Client: The target is a bacterial glycosyl transferase, with this sequence: MSRGARWLANTDADSHVFPDWLAVQLALGADAVCGVVEVDDWSPHAPRVRHRYEAAYVDADGHAHIHGANLGVSARAYMRAGGFPPLPAHEDVALVRALEGTGADIAWSARSRVRTSSRRDPRARGGFGDYLRGLAADP

The starting minibinder is: RRLFFGKHKLWIDPGSDNFFSYVRIGGNYLRLPPKDKDGDIILITIKTSSPNPDVAYRIEIERDDKGNIKRLKIYKEKQ

Backbone model:
Amino acid sequence: MSRGARWLANTDADSHVFPDWLAVQLALGADAVCGVVEVDDWSPHAPRVRHRYEAAYVDADGHAHIHGANLGVSARAYMRAGGFPPLPAHEDVALVRALEGTGADIAWSARSRVRTSSRRDPRARGGFGDYLRGLAADP
Amino acid sequence: RRLFFGKHKLWIDPGSDNFFSYVRIGGNYLRLPPKDKDGDIILITIKTSSPNPDVAYRIEIERDDKGNIKRLKIYKEKQ
């Protein structure tokens, strides 16, 4: 996977990265970058879902969100952490936890941004769509 | 100005540093990073389904002493 690469940048096929995505990740100077996501279109969801999302989501430096759709990591830190484990879901969380366990310097940055789909995909388990589905649950 | 490296266009943006270039990768329009020690070989992984990513792009950037792009190779790899 890392085959002489110095930086690994991960996104999802249904996400849109901005033109400066790589430059921002590299400019942060950390071993890894955990960025934020922006929702491209809320129209598939009730206004309650958007409200709950916006109330809970920390869109600021120092956030604690882990999104595979917006994850950068140096090849050295990636190899020290053991890389993405072969999990059916949450492999991004597992990698970030392993990076923490190896003492990697992780930038939790709101300057690194991707726009992602809020579409419901029945095959996309454990991802952003599942998170939004959870917010739709009526208390 | 537009230059071609294989099938990829390289667009040098006037009025910025002279090694700014844009390419299309995985349906995205990306600016190549400026010169630094960690930006010369980059792997972009794109997850297309619930299991592991099945598309990766490898970008190899070689620059001269002034930071201009001397050679650019872009490879699409299967996971």
């Amino acid at each position: 996977m890392s085959r002489g690469a110095r930086w690994l940048a991960n996104t999802d096929a249904d996400s849109h990265v901005f033109p400066d995505w790589l430059a921002v990740q590299l400019a942060l100077g950390a071993d890894a970058v955990c960025g934020v996501v922006e929702v491209d279109d809320w129209s598939p969801h009730a206004p309650r879902v958007r409200h709950r999302y916006e109330a809970a989501y920390v869109d600021a430096d120092g956030h604690a969100h882990i999104h595979g759709a917006n994850l950068g990591v140096s090849a050295r830190a990636y190899m020290r952490a053991g890389g993405f484990p072969p999990l059916p879901a949450h492999e991004d969380v597992a990698l970030v936890r392993a990076l923490e366990g190896t003492g990697a310097d992780i930038a939790w940055s709101a300057r690194s941004r991707v726009r992602t789909s809020s579409r419901r995909d029945p095959r996309a388990r454990g991802g952003f769509g599942d998170y939004l589905r959870g917010l739709a649950a009526d208390p | 100005r537009r230059l071609f490296f294989g099938k990829h266009k390289l667009w040098i943006d006037p009025g910025s540093d002279n090694f700014f270039s844009y390419v299309r990768i995985g349906g995205n329009y990306l600016r190549l990073p400026p010169k630094d020690k960690d930006g010369d070989i980059i792997l972009i992984t794109i997850k297309t389904s619930s299991p592991n990513p099945d598309v990766a792009y490898r970008i190899e950037i070689e620059r001269d002493d002034k930071g201009n792009i001397k050679r650019l190779k872009i490879y699409k790899e299967k996971q």

Consultant: All structures and binding effects here are predicted, and none are measured.

Client: Is Arg58Leu something I'd regret ordering, binding-wise?

Consultant: No, predicted binding improves greatly. On binder strand 4, Arg58 hydrogen-bonds to the backbone of target Arg3, whereas leucine rests against target Ala5. A compact nonpolar group probably suits that methyl side chain better. Binder Pro33, Asp36 and Asp38 also gain contacts with target Ala23, Leu26 and Arg6, respectively. This becomes the template.

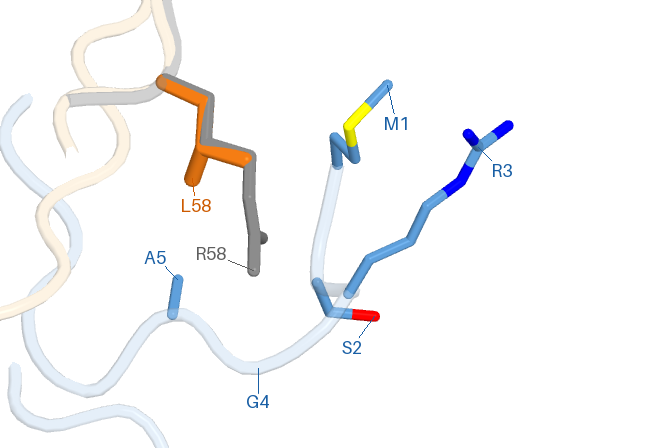
Arg58Leu beside target Arg3 and Ala5, with the old side chain gray, the new one orange and target residues blue. Each close-up shows one of several predicted models, with close polar atoms joined by dashes; only those that persist from model to model count as bonds in the text.

Client: Characterise the binding outcome of Tyr29Arg+Ile41Val+Ile46Phe.

Consultant: Improved binding is predicted. On binder strand 3, Val41 keeps isoleucine's contacts with target Gly4 through Trp7, and Phe46 still covers target Thr11 and Ala13. Position 29 on strand 2 stays peripheral, while binder Ile44 newly meets target Trp21. Nonpolar fit may be better, but no single edit can take the credit. All three enter the template.

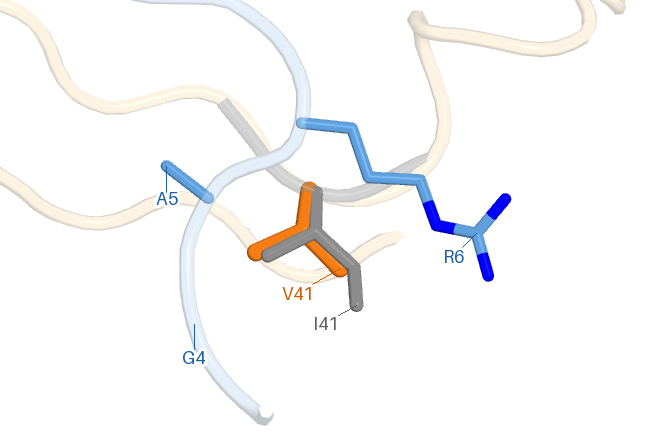
Ile41Val with target Gly4, Ala5 and Arg6.

Client: True or false: relative to the template, Lys78Ile would favor binding.

Consultant: False; predicted binding is essentially unaffected. Neither side chain at this strand 5 position has a lasting contact with the target. The template stays.

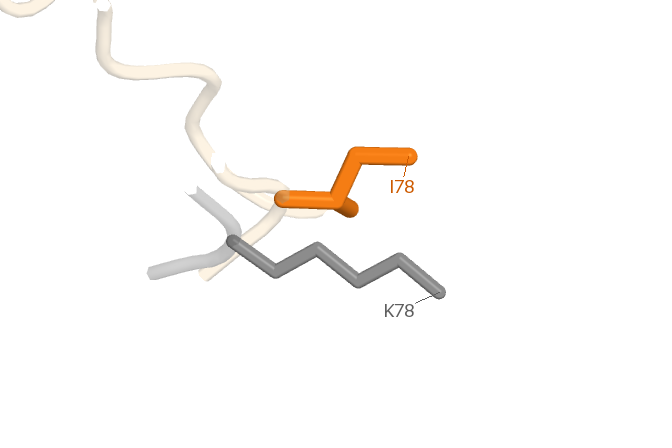
Lys78Ile, with no target residue near enough to draw.

Client: Would I regret ordering Leu30Ile+Ile44Val+Ser49Pro+Ser50Arg?

Consultant: No, modelled binding improves. Binder Ile30 keeps target Val17 and trades Trp21 for Leu22, while Val44 still touches both Trp21 and Leu22. These beta-branched residues favor strands and may fit this hydrophobic patch well, though neither is tested alone. In the binder's loop, Pro49 gives up serine's faint contact with target Arg123 and Ala124, and position 50 stays clear. The template takes all four.

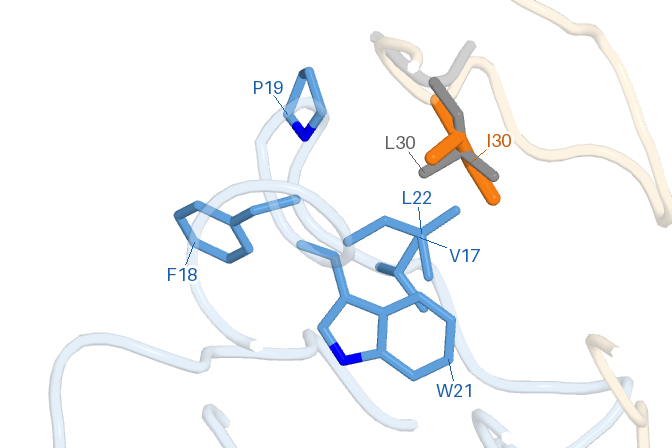
Leu30Ile with target Val17, Trp21 and Leu22.

Client: Characterise the outcome of Phe4Arg+Thr48Asn+Leu72Val.

Consultant: Predicted binding is about unchanged. Binder positions 4 and 72 lie off the interface, and loop residue 48 only grazes target Ala13 either way. Binder Pro33 loses target Leu22 at no evident cost. The template stands.

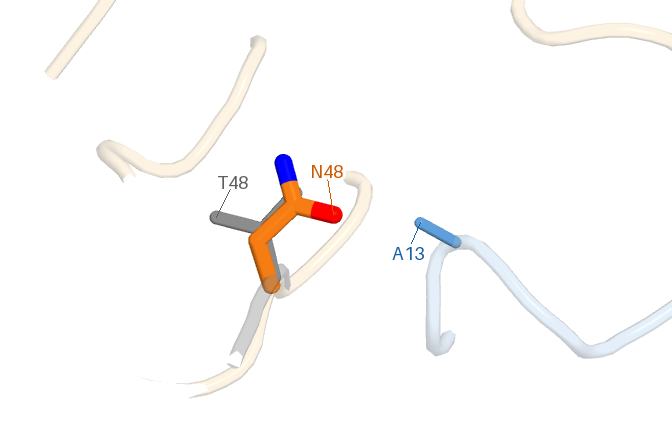
Thr48Asn near target Ala13.

Client: True or false: Leu72Val alone would favor binding.

Consultant: False; computed binding stays about level. Shortening this strand 5 side chain neither makes nor breaks a target contact, and the edit is not kept.

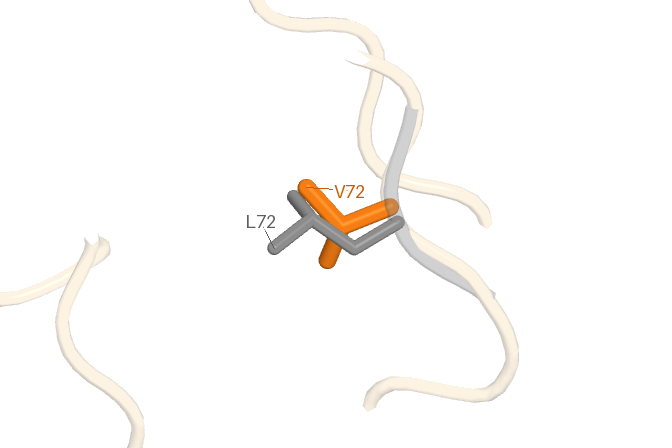
Leu72Val, with no target residue within drawing range.

Client: Is Gly27Asp+Leu43Val+Lys47Gly an order I'd regret?

Consultant: Probably; predicted binding gets far worse, with no reliable docked structure. In the template, binder Gly27 skims target His16, Leu43 lies against target Leu8, and Lys47 forms a salt bridge with target Glu91. The latter two also pair backbones with the target. Glycine removes the charge and may loosen strand 3, but the blame can't be divided. The template stays.

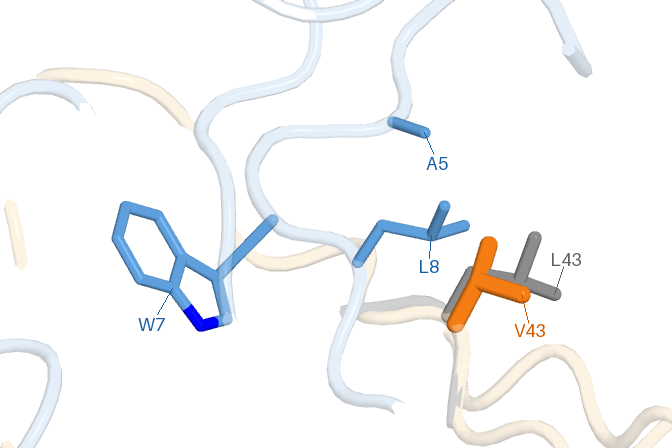
Leu43Val with target Ala5, Trp7 and Leu8.

Client: How would you characterise Arg31Gln?

Consultant: Binding is expected to be about the same. This strand 2 residue hydrogen-bonds to target Pro19 through the backbone, which glutamine does equally well. Its added contact with that proline brings no clear gain, so Arg31 remains.

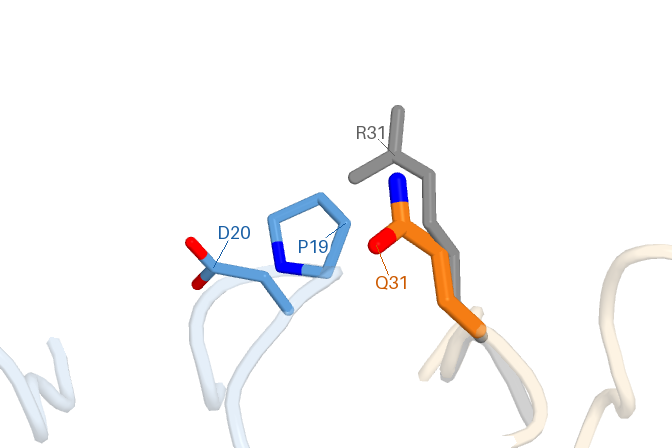
Arg31Gln beside target Pro19 and Asp20.

Client: True or false: Glu77Ile would favor binding.

Consultant: False; the prediction hardly moves. Charged or hydrophobic, this strand 5 residue doesn't engage the target. The template keeps glutamate.

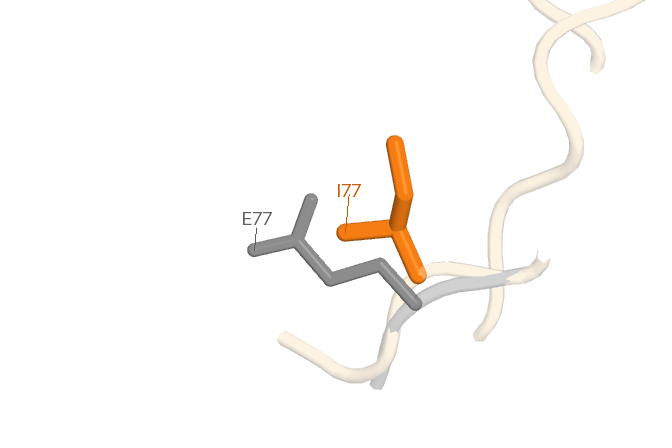
Glu77Ile, with no target residue close enough to show.

Client: Would I regret Asn28Tyr+Val41Tyr+Leu43Ile?

Consultant: Probably; predicted binding drops sharply, and the binder can't be placed with confidence. In the template, Asn28 hydrogen-bonds to the backbone of target Val17, Val41 sits against target Gly4 and Ala5, and Leu43 meets target Leu8. Bulky tyrosines may crowd these close approaches, though that is inference. Nothing is kept.

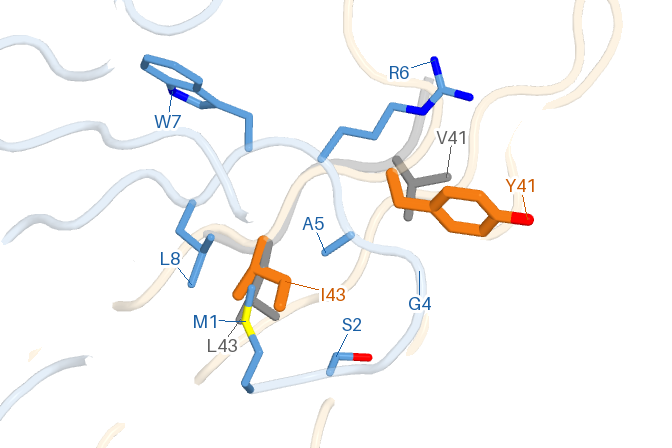
Val41Tyr+Leu43Ile along target Gly4 through Leu8.

Client: Characterise the outcome of Asp38Glu+Gly39Arg+Glu60Arg.

Consultant: Impaired binding is predicted. In the binder's loop, Arg39 reaches target Trp7, Leu26 and the Ala30 backbone, where glycine only brushed Leu26. On strand 4, Arg60 turns a faint contact with target Arg3 into a hydrogen bond to its backbone. However, Glu38 largely loses aspartate's hold on target Arg6 and Trp7, and binder Pro33 and Asp36 lose contacts on the target helix spanning Leu22 to Leu26. The loop's original fit seems worth more than the new bonds, and the template stays.

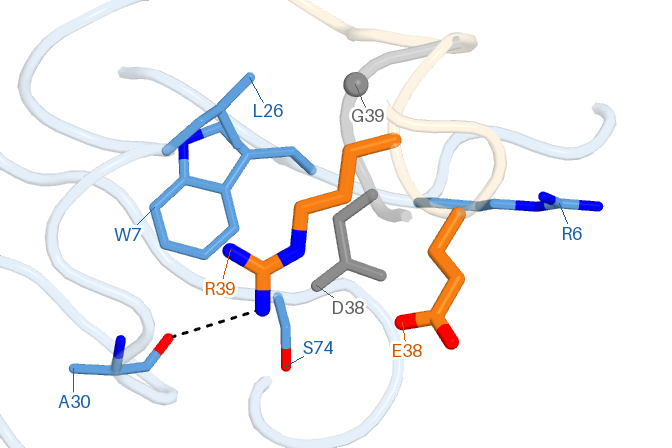
Gly39Arg+Asp38Glu with target Arg6, Trp7, Leu26 and Ala30.

Client: True or false: Glu60Gln would favor binding.

Consultant: False; modelled binding is much the same. Binder Glu60 is only marginally in touch with target Arg3, and glutamine loses even that, so the charge appears to contribute little. The edit is dropped.

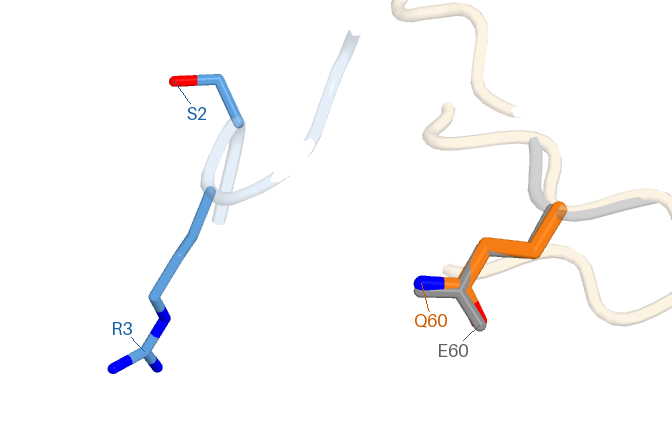
Glu60Gln near target Ser2 and Arg3.

Client: Is Gly27Glu+Lys37Thr+Asp38Gln+Lys47Ile something I'd regret ordering?

Consultant: Probably; predicted binding gets worse. Binder Glu27 gains a hydrogen bond to target His16, and Thr37 swaps a backbone bond to target Arg6 for contact with Leu26. Binder Gln38 loosens from target Arg6 and Trp7, and Pro33 and Asp36 again lose helix contacts. Ile47 keeps the backbone pairing but cannot form the salt bridge with target Glu91. Either the loop or the lost charge could be responsible. The template holds.

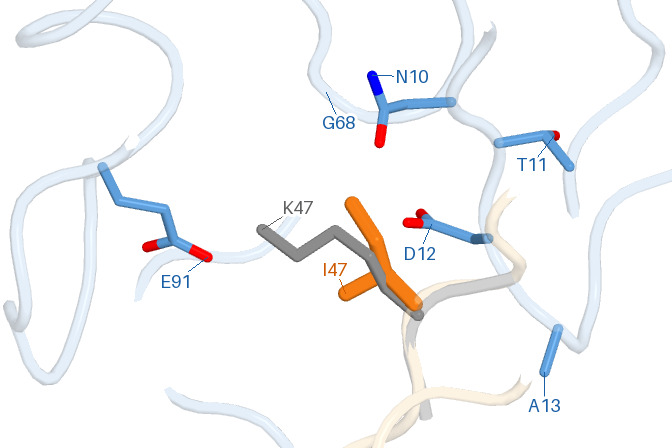
Lys47Ile with target Thr11, Ala13 and Glu91.

Client: Characterise the outcome of Arg2Tyr+Tyr22Phe+Leu43Ile+Glu60His.

Consultant: Computed binding is impaired. Binder Phe22 on strand 1 moves closer to target Pro19, and Ile43 keeps leucine's contacts while adding target Ala5. Neither Tyr2 nor His60 engages the target. Those changes don't explain the decline, but binder Pro33, Asp36 and Lys37 lose contacts with target Leu22, Leu26 and Arg6, respectively. Since this variant still docks, Leu43Ile alone is unlikely to explain the earlier collapse with two tyrosines. The template stays.

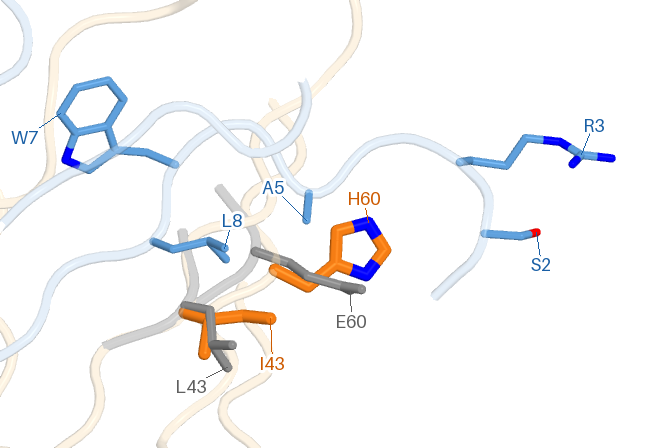
Leu43Ile+Glu60His with target Arg3, Ala5, Trp7 and Leu8.

Client: True or false: Ile30Phe+Leu43Met+Val44Trp+Thr45Leu would favor binding.

Consultant: False; it is predicted to strongly disfavor binding, leaving no trustworthy complex. The template's Ile30 and Val44 share target Leu22, so two aromatic rings may overfill that patch. Binder Leu43 and Thr45, which pair with target Trp7, Ala9 and Thr11, change too, so the cause is uncertain. None is kept.

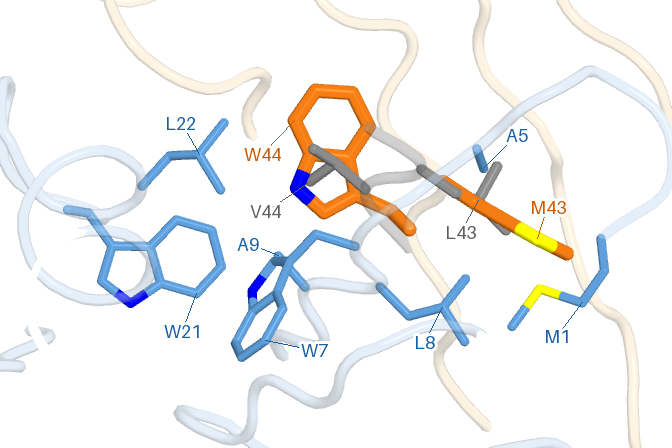
Leu43Met+Val44Trp with target Trp7, Leu8, Trp21 and Leu22.

Client: Would I regret ordering Asn28Ile+Pro34Trp+Val44Leu+Lys47His?

Consultant: Probably; expected binding is far worse, and no dependable binding mode emerges. Isoleucine lacks the amide binder Asn28 offers the backbone of target Val17, and mostly neutral histidine is a poor partner for target Glu91. Binder Pro34, against target Ala23, and Val44, against target Trp21 and Leu22, both grow. Any of these could contribute. The template stays.

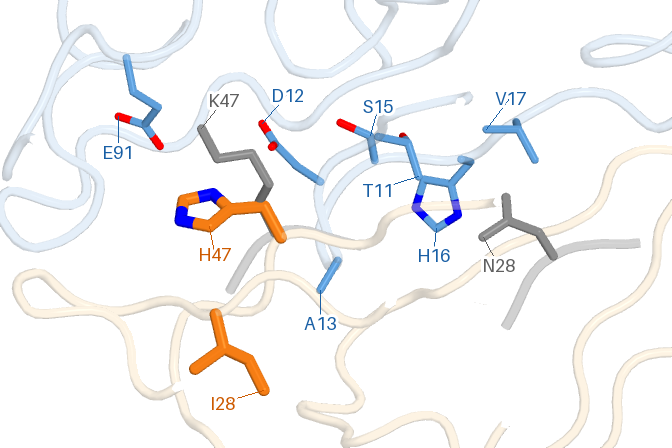
Lys47His+Asn28Ile with target Ala13, His16, Val17 and Glu91.

Client: Which design is best overall?

Consultant: The template carrying Tyr29Arg+Leu30Ile+Ile41Val+Ile44Val+Ile46Phe+Ser49Pro+Ser50Arg+Arg58Leu. It is predicted to bind far better than the start, with a confidently modelled interface. Its sequence is: RRLFFGKHKLWIDPGSDNFFSYVRIGGNRIRLPPKDKDGDVILVTFKTPRPNPDVAYLIEIERDDKGNIKRLKIYKEKQ

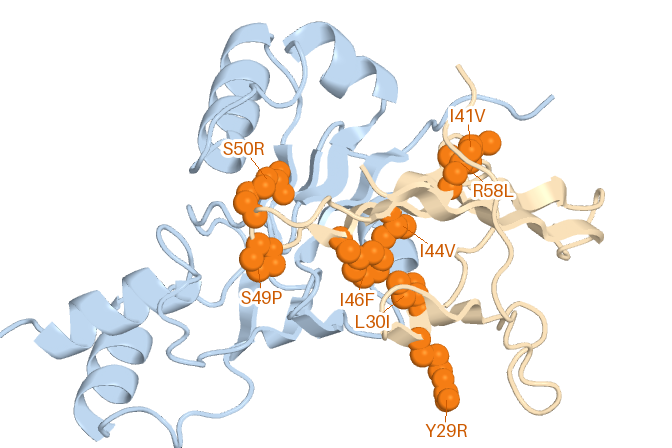
The final complex, with the target pale blue, the binder pale orange and side chains that differ from the start as orange spheres.

Client: What does this target want from a binder?

Consultant: The predictions favor a strand, binder residues 41 to 47, that pairs backbones with target Arg6 through Ala13. Around it, they favor modest hydrophobic side chains on the binder: Val41 and Leu58 at target Ala5, Leu43 at Leu8, and Ile30, Ile42 and Val44 around the Val17, Trp21 and Leu22 patch. A ring fits at binder position 46, over target Thr11 and Ala13. Only Leu58's benefit is shown in isolation.

They also favor keeping binder Asn28's amide for the backbone of target Val17, Lys47's positive charge for target Glu91, and the loop from Pro33 to Asp38 seated against the target's helix and Arg6. Avoid bulky rings at binder positions 28, 30, 34, 41 and 44, and edits that unseat that loop, though these warnings all come from combined edits. The single edits at binder positions 31, 60, 72, 77 and 78 make little predicted difference.